Substitutions in a nanobody against a Paenibacillus endospore appendage protein

The target is an endospore appendages core domain-containing protein from Paenibacillus.

Target sequence: MLASGRIFQRCGEAARIYYEAPDAPASAIVRIDNDTRCTMVVRIEQQRGRELGGTVEQGQQVSFAAPSLIRVKIECPGSSGICKGFYRIQLLR

Starting nanobody, numbered sequentially along the chain like the target: QVQLQESGGGLVQAGGSLRLSCAASGNISSLLYIGWYRQAPGKEREFVAAIFNTGKTAYADSVKGRFTISRDNAKNTVYLQMNSLKPEDTAVYYCASNVGDYWGQGTQVTVSS

Here is the predicted structure of the unmutated complex.
């Protein structure tokens, strides 16, 4: 099962939720594509284990493996401008 | 949880310098960046500078060349060195991070002409 969508927010805006598990946490591969100059900071909340995350620079595509995914949040610390990209969440099983 | 505490604000003449500090405590291993934002009265909060866990830095165009962000890992503290201050730099400066939507209480910086 795949969840995907457009990332669209202002650089410097507070973190925004792009995915929230509808019921139980699931194992997933989260891919983030950054089409903008602002660094994307990806935060992956899990029911079990620590919050995962990392930075995605302009033009990069980064994947994260999340054994018990609850929520995907993205913020884009930086100057004014638009933080754009795509997210894809491949649920496993 | 991560707690952030700002300090170092004050009154300074134009052309002067100040160094702001942001001390981080708690579950700091989850930090991806620590940054500074500022807000002048009646204006929206704006990005100033950030330092990422990779060591990369980012600056707003209005402060580039005058401000330097740095990190002391031993003290879990981020510094904003502000040189060549201008009256338009007058604002409350806030420390922020990727953990939670927590903003510090802020530290006032006032630059007189």

Every structure here is a prediction, and every outcome is computed from its interface rather than measured.

The first mutant, Y59T+V99D, strengthens the modelled interaction and becomes the incumbent, the design on which the next mutant is built. The starting nanobody has no reliable placement on the target. Now its CDR3 Asp99 rests against target Ala14 and Ala15, hydrogen bonds to the Ala15 backbone, and uses its own backbone to bond to target Glu75 despite their like charges. Thr59 in CDR2 makes no consistent contact, though neither substitution is tested alone.

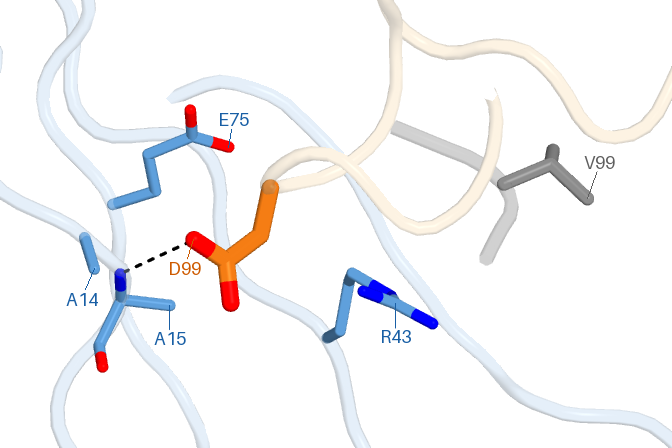
V99D near target Ala14, Ala15, Arg43 and Glu75 (blue), with the old side chain (gray) overlaid on the pose of the new one (orange). Each close-up shows one of several predicted models, with close polar atoms joined by dashes; the description keeps to bonds found in a majority of the models.

Y33V+F52I+K56D makes the modelled interaction much weaker, leaving the nanobody's placement uncertain. In the incumbent, CDR1 Tyr33 lies against target Val41, Glu75 and Pro77 and hydrogen bonds to Glu75. In CDR2, Phe52 covers target Thr39, Val41 and Pro77, while Lys56 forms a salt bridge with target Glu57. Removing the rings and reversing the charge could each contribute.

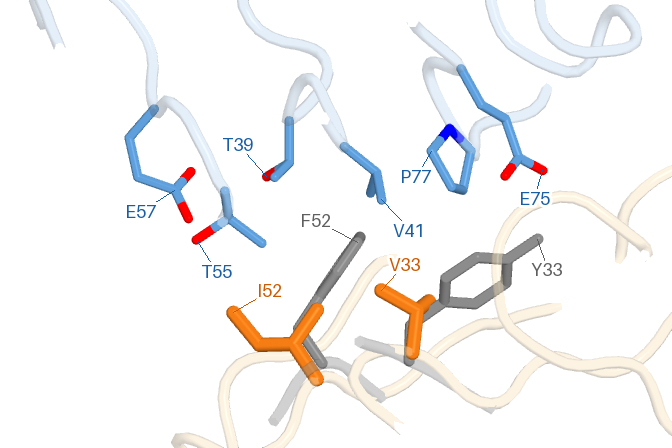
F52I and Y33V overlaid on the incumbent's pose, with target Thr39, Val41, Glu75 and Pro77.

With N98E+D99N+D101S, all in CDR3, the modelled interaction gets much stronger, and all three are carried forward. Where Asn98 contacted target Arg43, Glu98 lies against both Arg43 and Ala15 and forms a salt bridge with target Lys73. Asn99 keeps the backbone bond to target Glu75 without the repelling negative charge, and adds a hydrogen bond to the backbone of target Gly12. Ser101 gives up the salt bridge that Asp101 made with target Arg43.

Elsewhere, binder Leu32 gains contact with target Arg43 and Gly54, binder Ser97 gains a backbone bond to that arginine, and binder Lys56 loses its packing against target Glu57. Better placement of negative charge is a plausible explanation for the net gain.

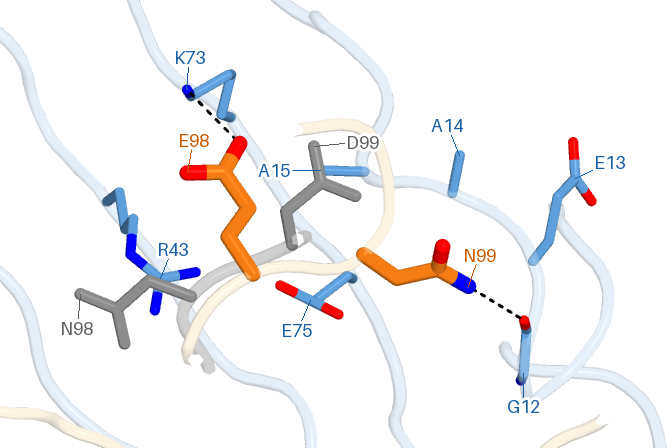
D99N and N98E with target Gly12, Ala14, Ala15, Arg43, Lys73 and Glu75.

L32P+T54G+S97G weakens the modelled interaction sharply. Leu32 in CDR1 spans target Val41, Arg43, Gly53 and Gly54, whereas proline reaches only Val41. Binder position 54 loses a faint contact with target Thr55, and Gly97 preserves the backbone bond to target Arg43. The shrunken contact at position 32 is a likely cause, although two new glycines may also loosen the loops.

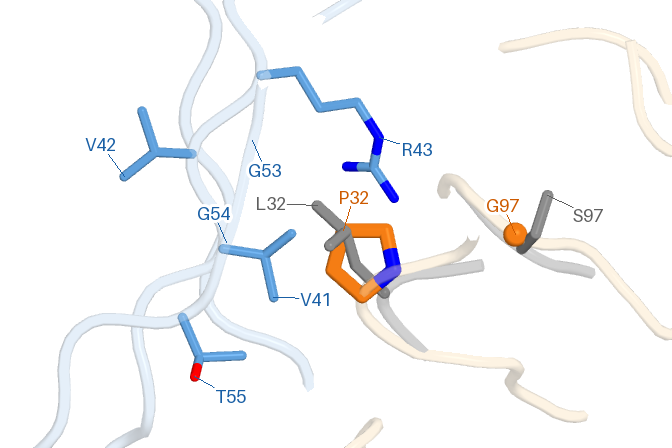
L32P and S97G with target Val41, Arg43, Gly53 and Gly54.

Y33R on its own gives a much weaker modelled interaction, with no dependable binding arrangement. Arginine might seem a good partner for target Glu75, but tyrosine already hydrogen bonds to that residue while laying its ring against target Val41 and Pro77. A flexible, charged chain apparently cannot fill both roles.

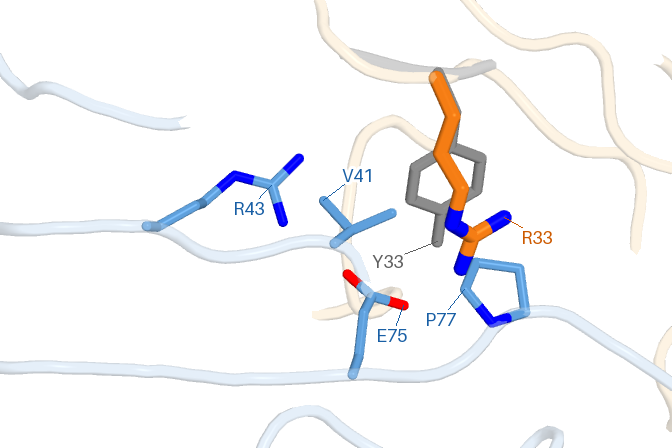
Y33R overlaid on the incumbent's pose, with target Val41, Arg43, Glu75 and Pro77.

Under Y33K+A58S, the modelled interaction is far weaker and the pose unresolved. Ala58 in CDR2 only grazes target Pro77, so the likelier cause is the loss of binder Tyr33. Lysine, like arginine, brings positive charge but no aromatic surface.

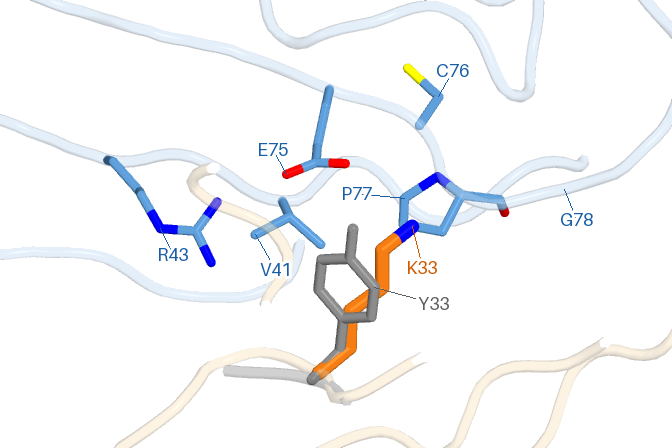
Y33K overlaid on the incumbent's pose, near target Val41, Glu75 and Pro77.

L32N+N99Y leaves the modelled interaction much weaker, with no trustworthy arrangement of the two proteins. Polar asparagine is probably a poor substitute for leucine against target Val41, Gly53 and Gly54. Meanwhile, a bulky tyrosine may not fit where binder Asn99 bonds to the backbone of target Gly12 and Ala15. The two effects cannot be separated.

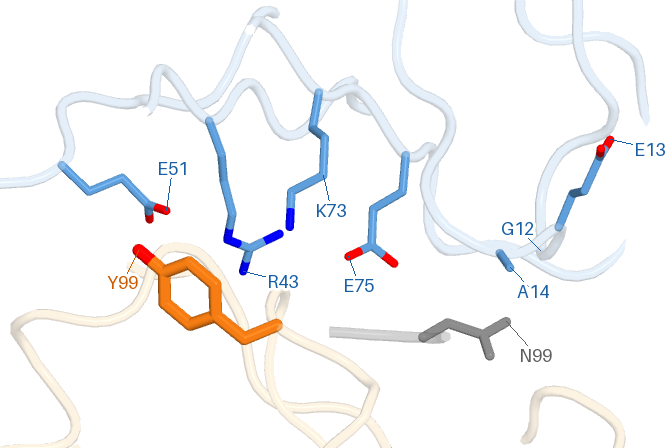
N99Y overlaid on the incumbent's pose, near target Gly12, Ala14, Lys73 and Glu75.

The single substitution F52V greatly weakens the modelled interaction, and the nanobody no longer has a convincing position. Valine is still hydrophobic, but is probably too short to cover target Thr39, Val41 and Pro77 as phenylalanine does. Size and shape seem to matter here.

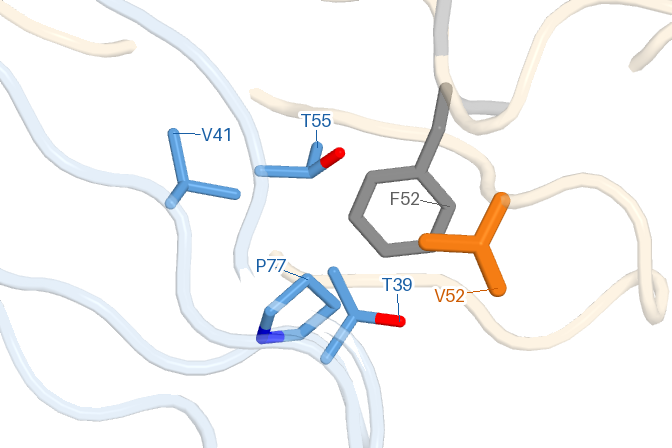
F52V with target Thr39, Val41, Thr55 and Pro77.

For Y33K+S97E, the modelled interaction is far weaker and the placement again uncertain. Binder Ser97 bonds to target Arg43 through its backbone, so an acidic side chain there need not reach the arginine. Whatever glutamate contributes, it does not make up for losing the Tyr33 ring and its hydrogen bond.

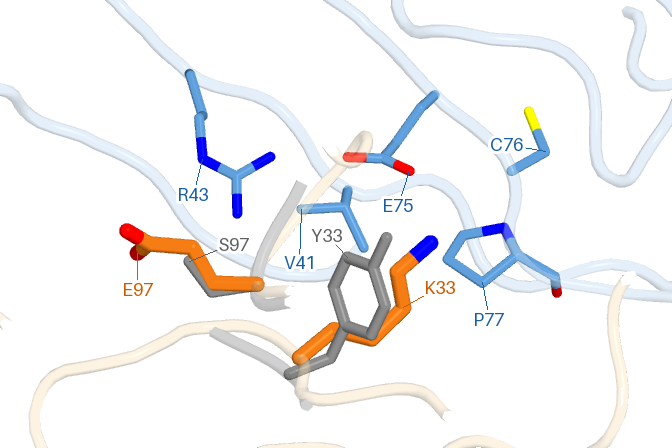
Y33K and S97E overlaid on the incumbent's pose, with target Val41, Arg43, Glu75 and Pro77.

F52V+G100A also yields a much weaker modelled interaction without a settled pose. Gly100 in CDR3 only brushes target Ala14. Since F52V alone has the same outcome, the missing ring is explanation enough, and little can be learned about the alanine.

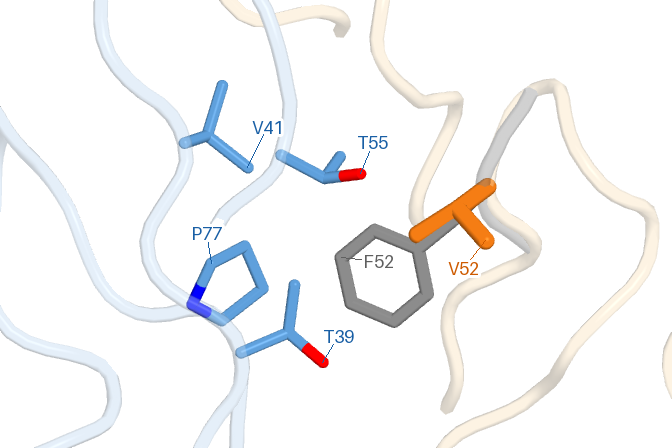
F52V overlaid on the incumbent's pose, with target Thr39, Val41, Thr55 and Pro77.

I34V+S97Q makes the modelled interaction stronger, and this mutant becomes the incumbent. Neither isoleucine nor valine at CDR1 position 34 touches the target consistently, and Gln97 makes the same backbone bond to target Arg43 as serine did. The contacts do not explain the gain.

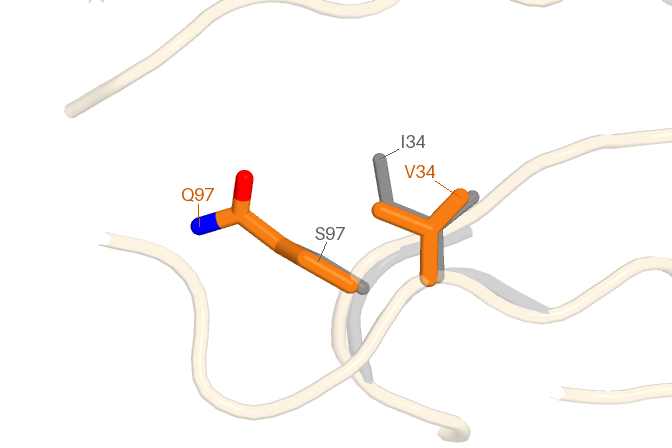
S97Q and I34V, with no target residue near enough to be drawn.

With E98Q+N99D, the modelled interaction gets much weaker. The incumbent's Glu98 forms salt bridges with both target Arg43 and Lys73, while neutral Gln98 merely skims target Arg43 and Glu75. Asp99 loses the bond to target Gly12 and puts a negative charge back beside Glu75. The loop's net charge is unchanged, which suggests that what matters is where the charge sits.

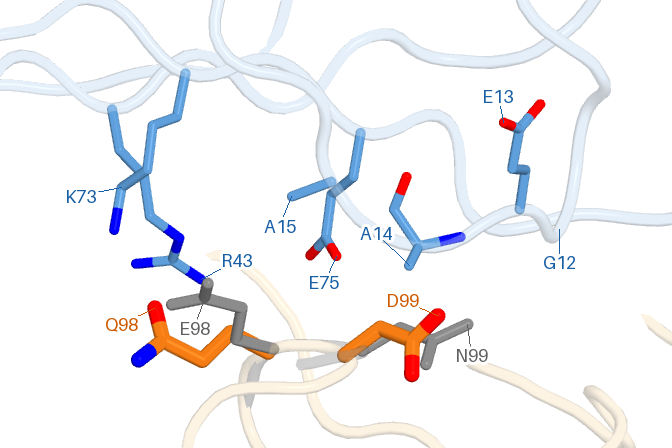
N99D and E98Q with target Gly12, Ala14, Arg43, Lys73 and Glu75.

T59P leaves the modelled interaction about the same, so the incumbent stays. Binder Thr59 has only a glancing contact with target Ser79, and proline has no lasting one. A new hydrogen bond between binder Asp61 and target Ser80 brings no clear net benefit.

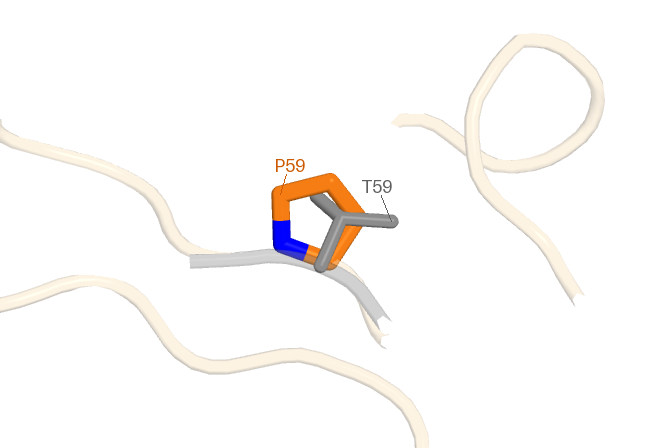
T59P, with no target residue near enough to be drawn.

After T57I, the modelled interaction is essentially unchanged, and the substitution is not kept. Neither side chain at this CDR2 position engages the target consistently, so the added hydrophobic surface probably has nothing to rest against.

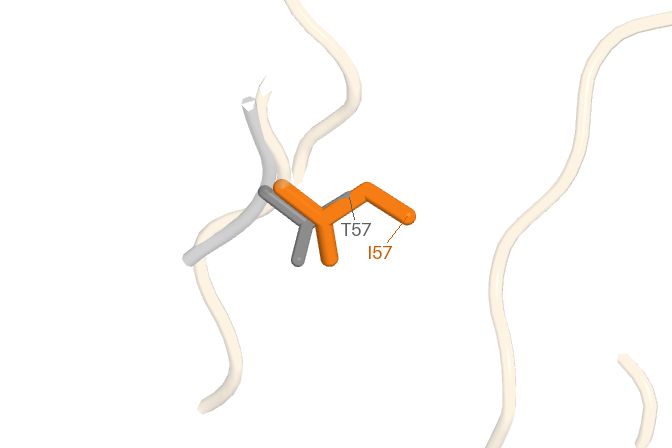
T57I, with no target residue close enough to appear.

L32V+Y33E weakens the modelled interaction severely, and no reliable pose remains. Valine has less reach than the leucine that spans target Val41, Arg43, Gly53 and Gly54. Glutamate removes the ring at binder position 33 and would place a negative charge near target Glu75. Both changes could hurt.

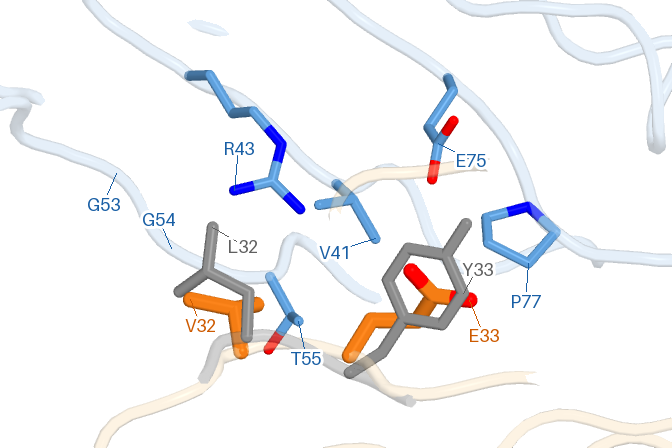
L32V and Y33E overlaid on the incumbent's pose, with target Val41, Arg43, Gly54, Glu75 and Pro77.

L32R+Y33G produces a far weaker modelled interaction and an uncertain placement. Glycine has no side chain to offer target Val41, Glu75 or Pro77, and an arginine at binder position 32 may be repelled by target Arg43.

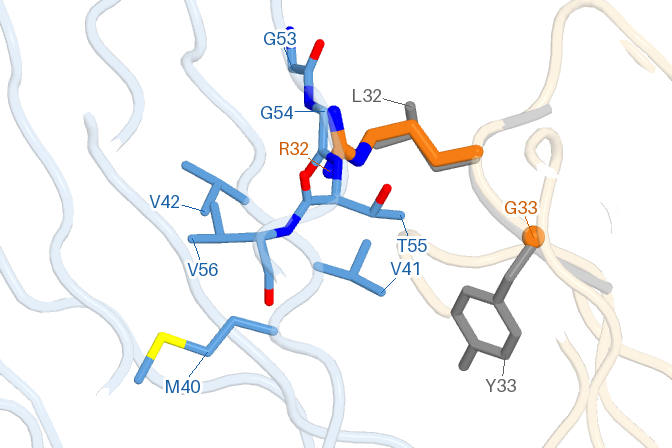
L32R and Y33G overlaid on the incumbent's pose, with target Val41, Gly53, Gly54 and Thr55.

A58N strengthens the modelled interaction and is kept. Where binder Ala58 scarcely reached target Pro77, asparagine hydrogen bonds to the backbone of that residue. The longer, polar side chain appears to turn a marginal contact into a specific one.

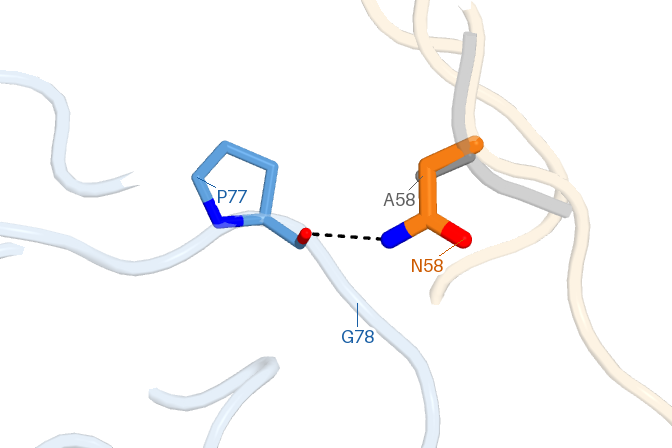
A58N with target Pro77 and Gly78.

This last mutant is the best overall, with a modelled interaction far stronger than that of the starting nanobody. Relative to the start, it carries I34V+A58N+Y59T+S97Q+N98E+V99N+D101S.

Final sequence: QVQLQESGGGLVQAGGSLRLSCAASGNISSLLYVGWYRQAPGKEREFVAAIFNTGKTNTADSVKGRFTISRDNAKNTVYLQMNSLKPEDTAVYYCAQENGSYWGQGTQVTVSS

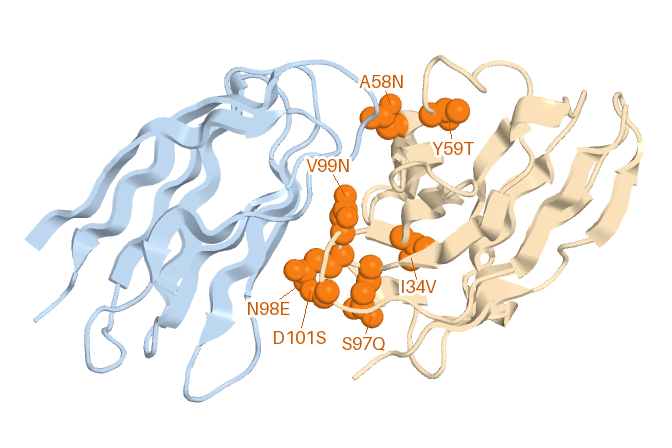
The whole final complex, with the target in pale blue, the nanobody in pale orange and the side chains that differ from the start as orange spheres.

Against this target, the predictions favor a hydrophobic center made of binder Leu32, Tyr33 and Phe52, gathered around target Val41. Both rings also cover target Pro77, and the tyrosine hydrogen bonds to target Glu75. In CDR3, they favor an acidic side chain at position 98, between target Arg43 and Lys73, together with a small neutral amide at 99 that bonds to the target loop from Gly12 to Ala15. Binder position 97 holds target Arg43 through its backbone.

Around this center, the predictions favor a hydrogen bond donor at binder position 58 for the backbone of target Pro77. In the final model, binder Lys56 also pairs with target Thr39 and Glu57, while framework Phe47 and Asp61 meet the target loop from Pro77 to Ser79. The changes to avoid are smaller or charged replacements for Tyr33, a smaller side chain for Phe52, and moving the negative charge from position 98 to 99. Replacing Leu32 or putting a bulky residue at 99 also looks unfavorable, though those substitutions are only tested alongside others.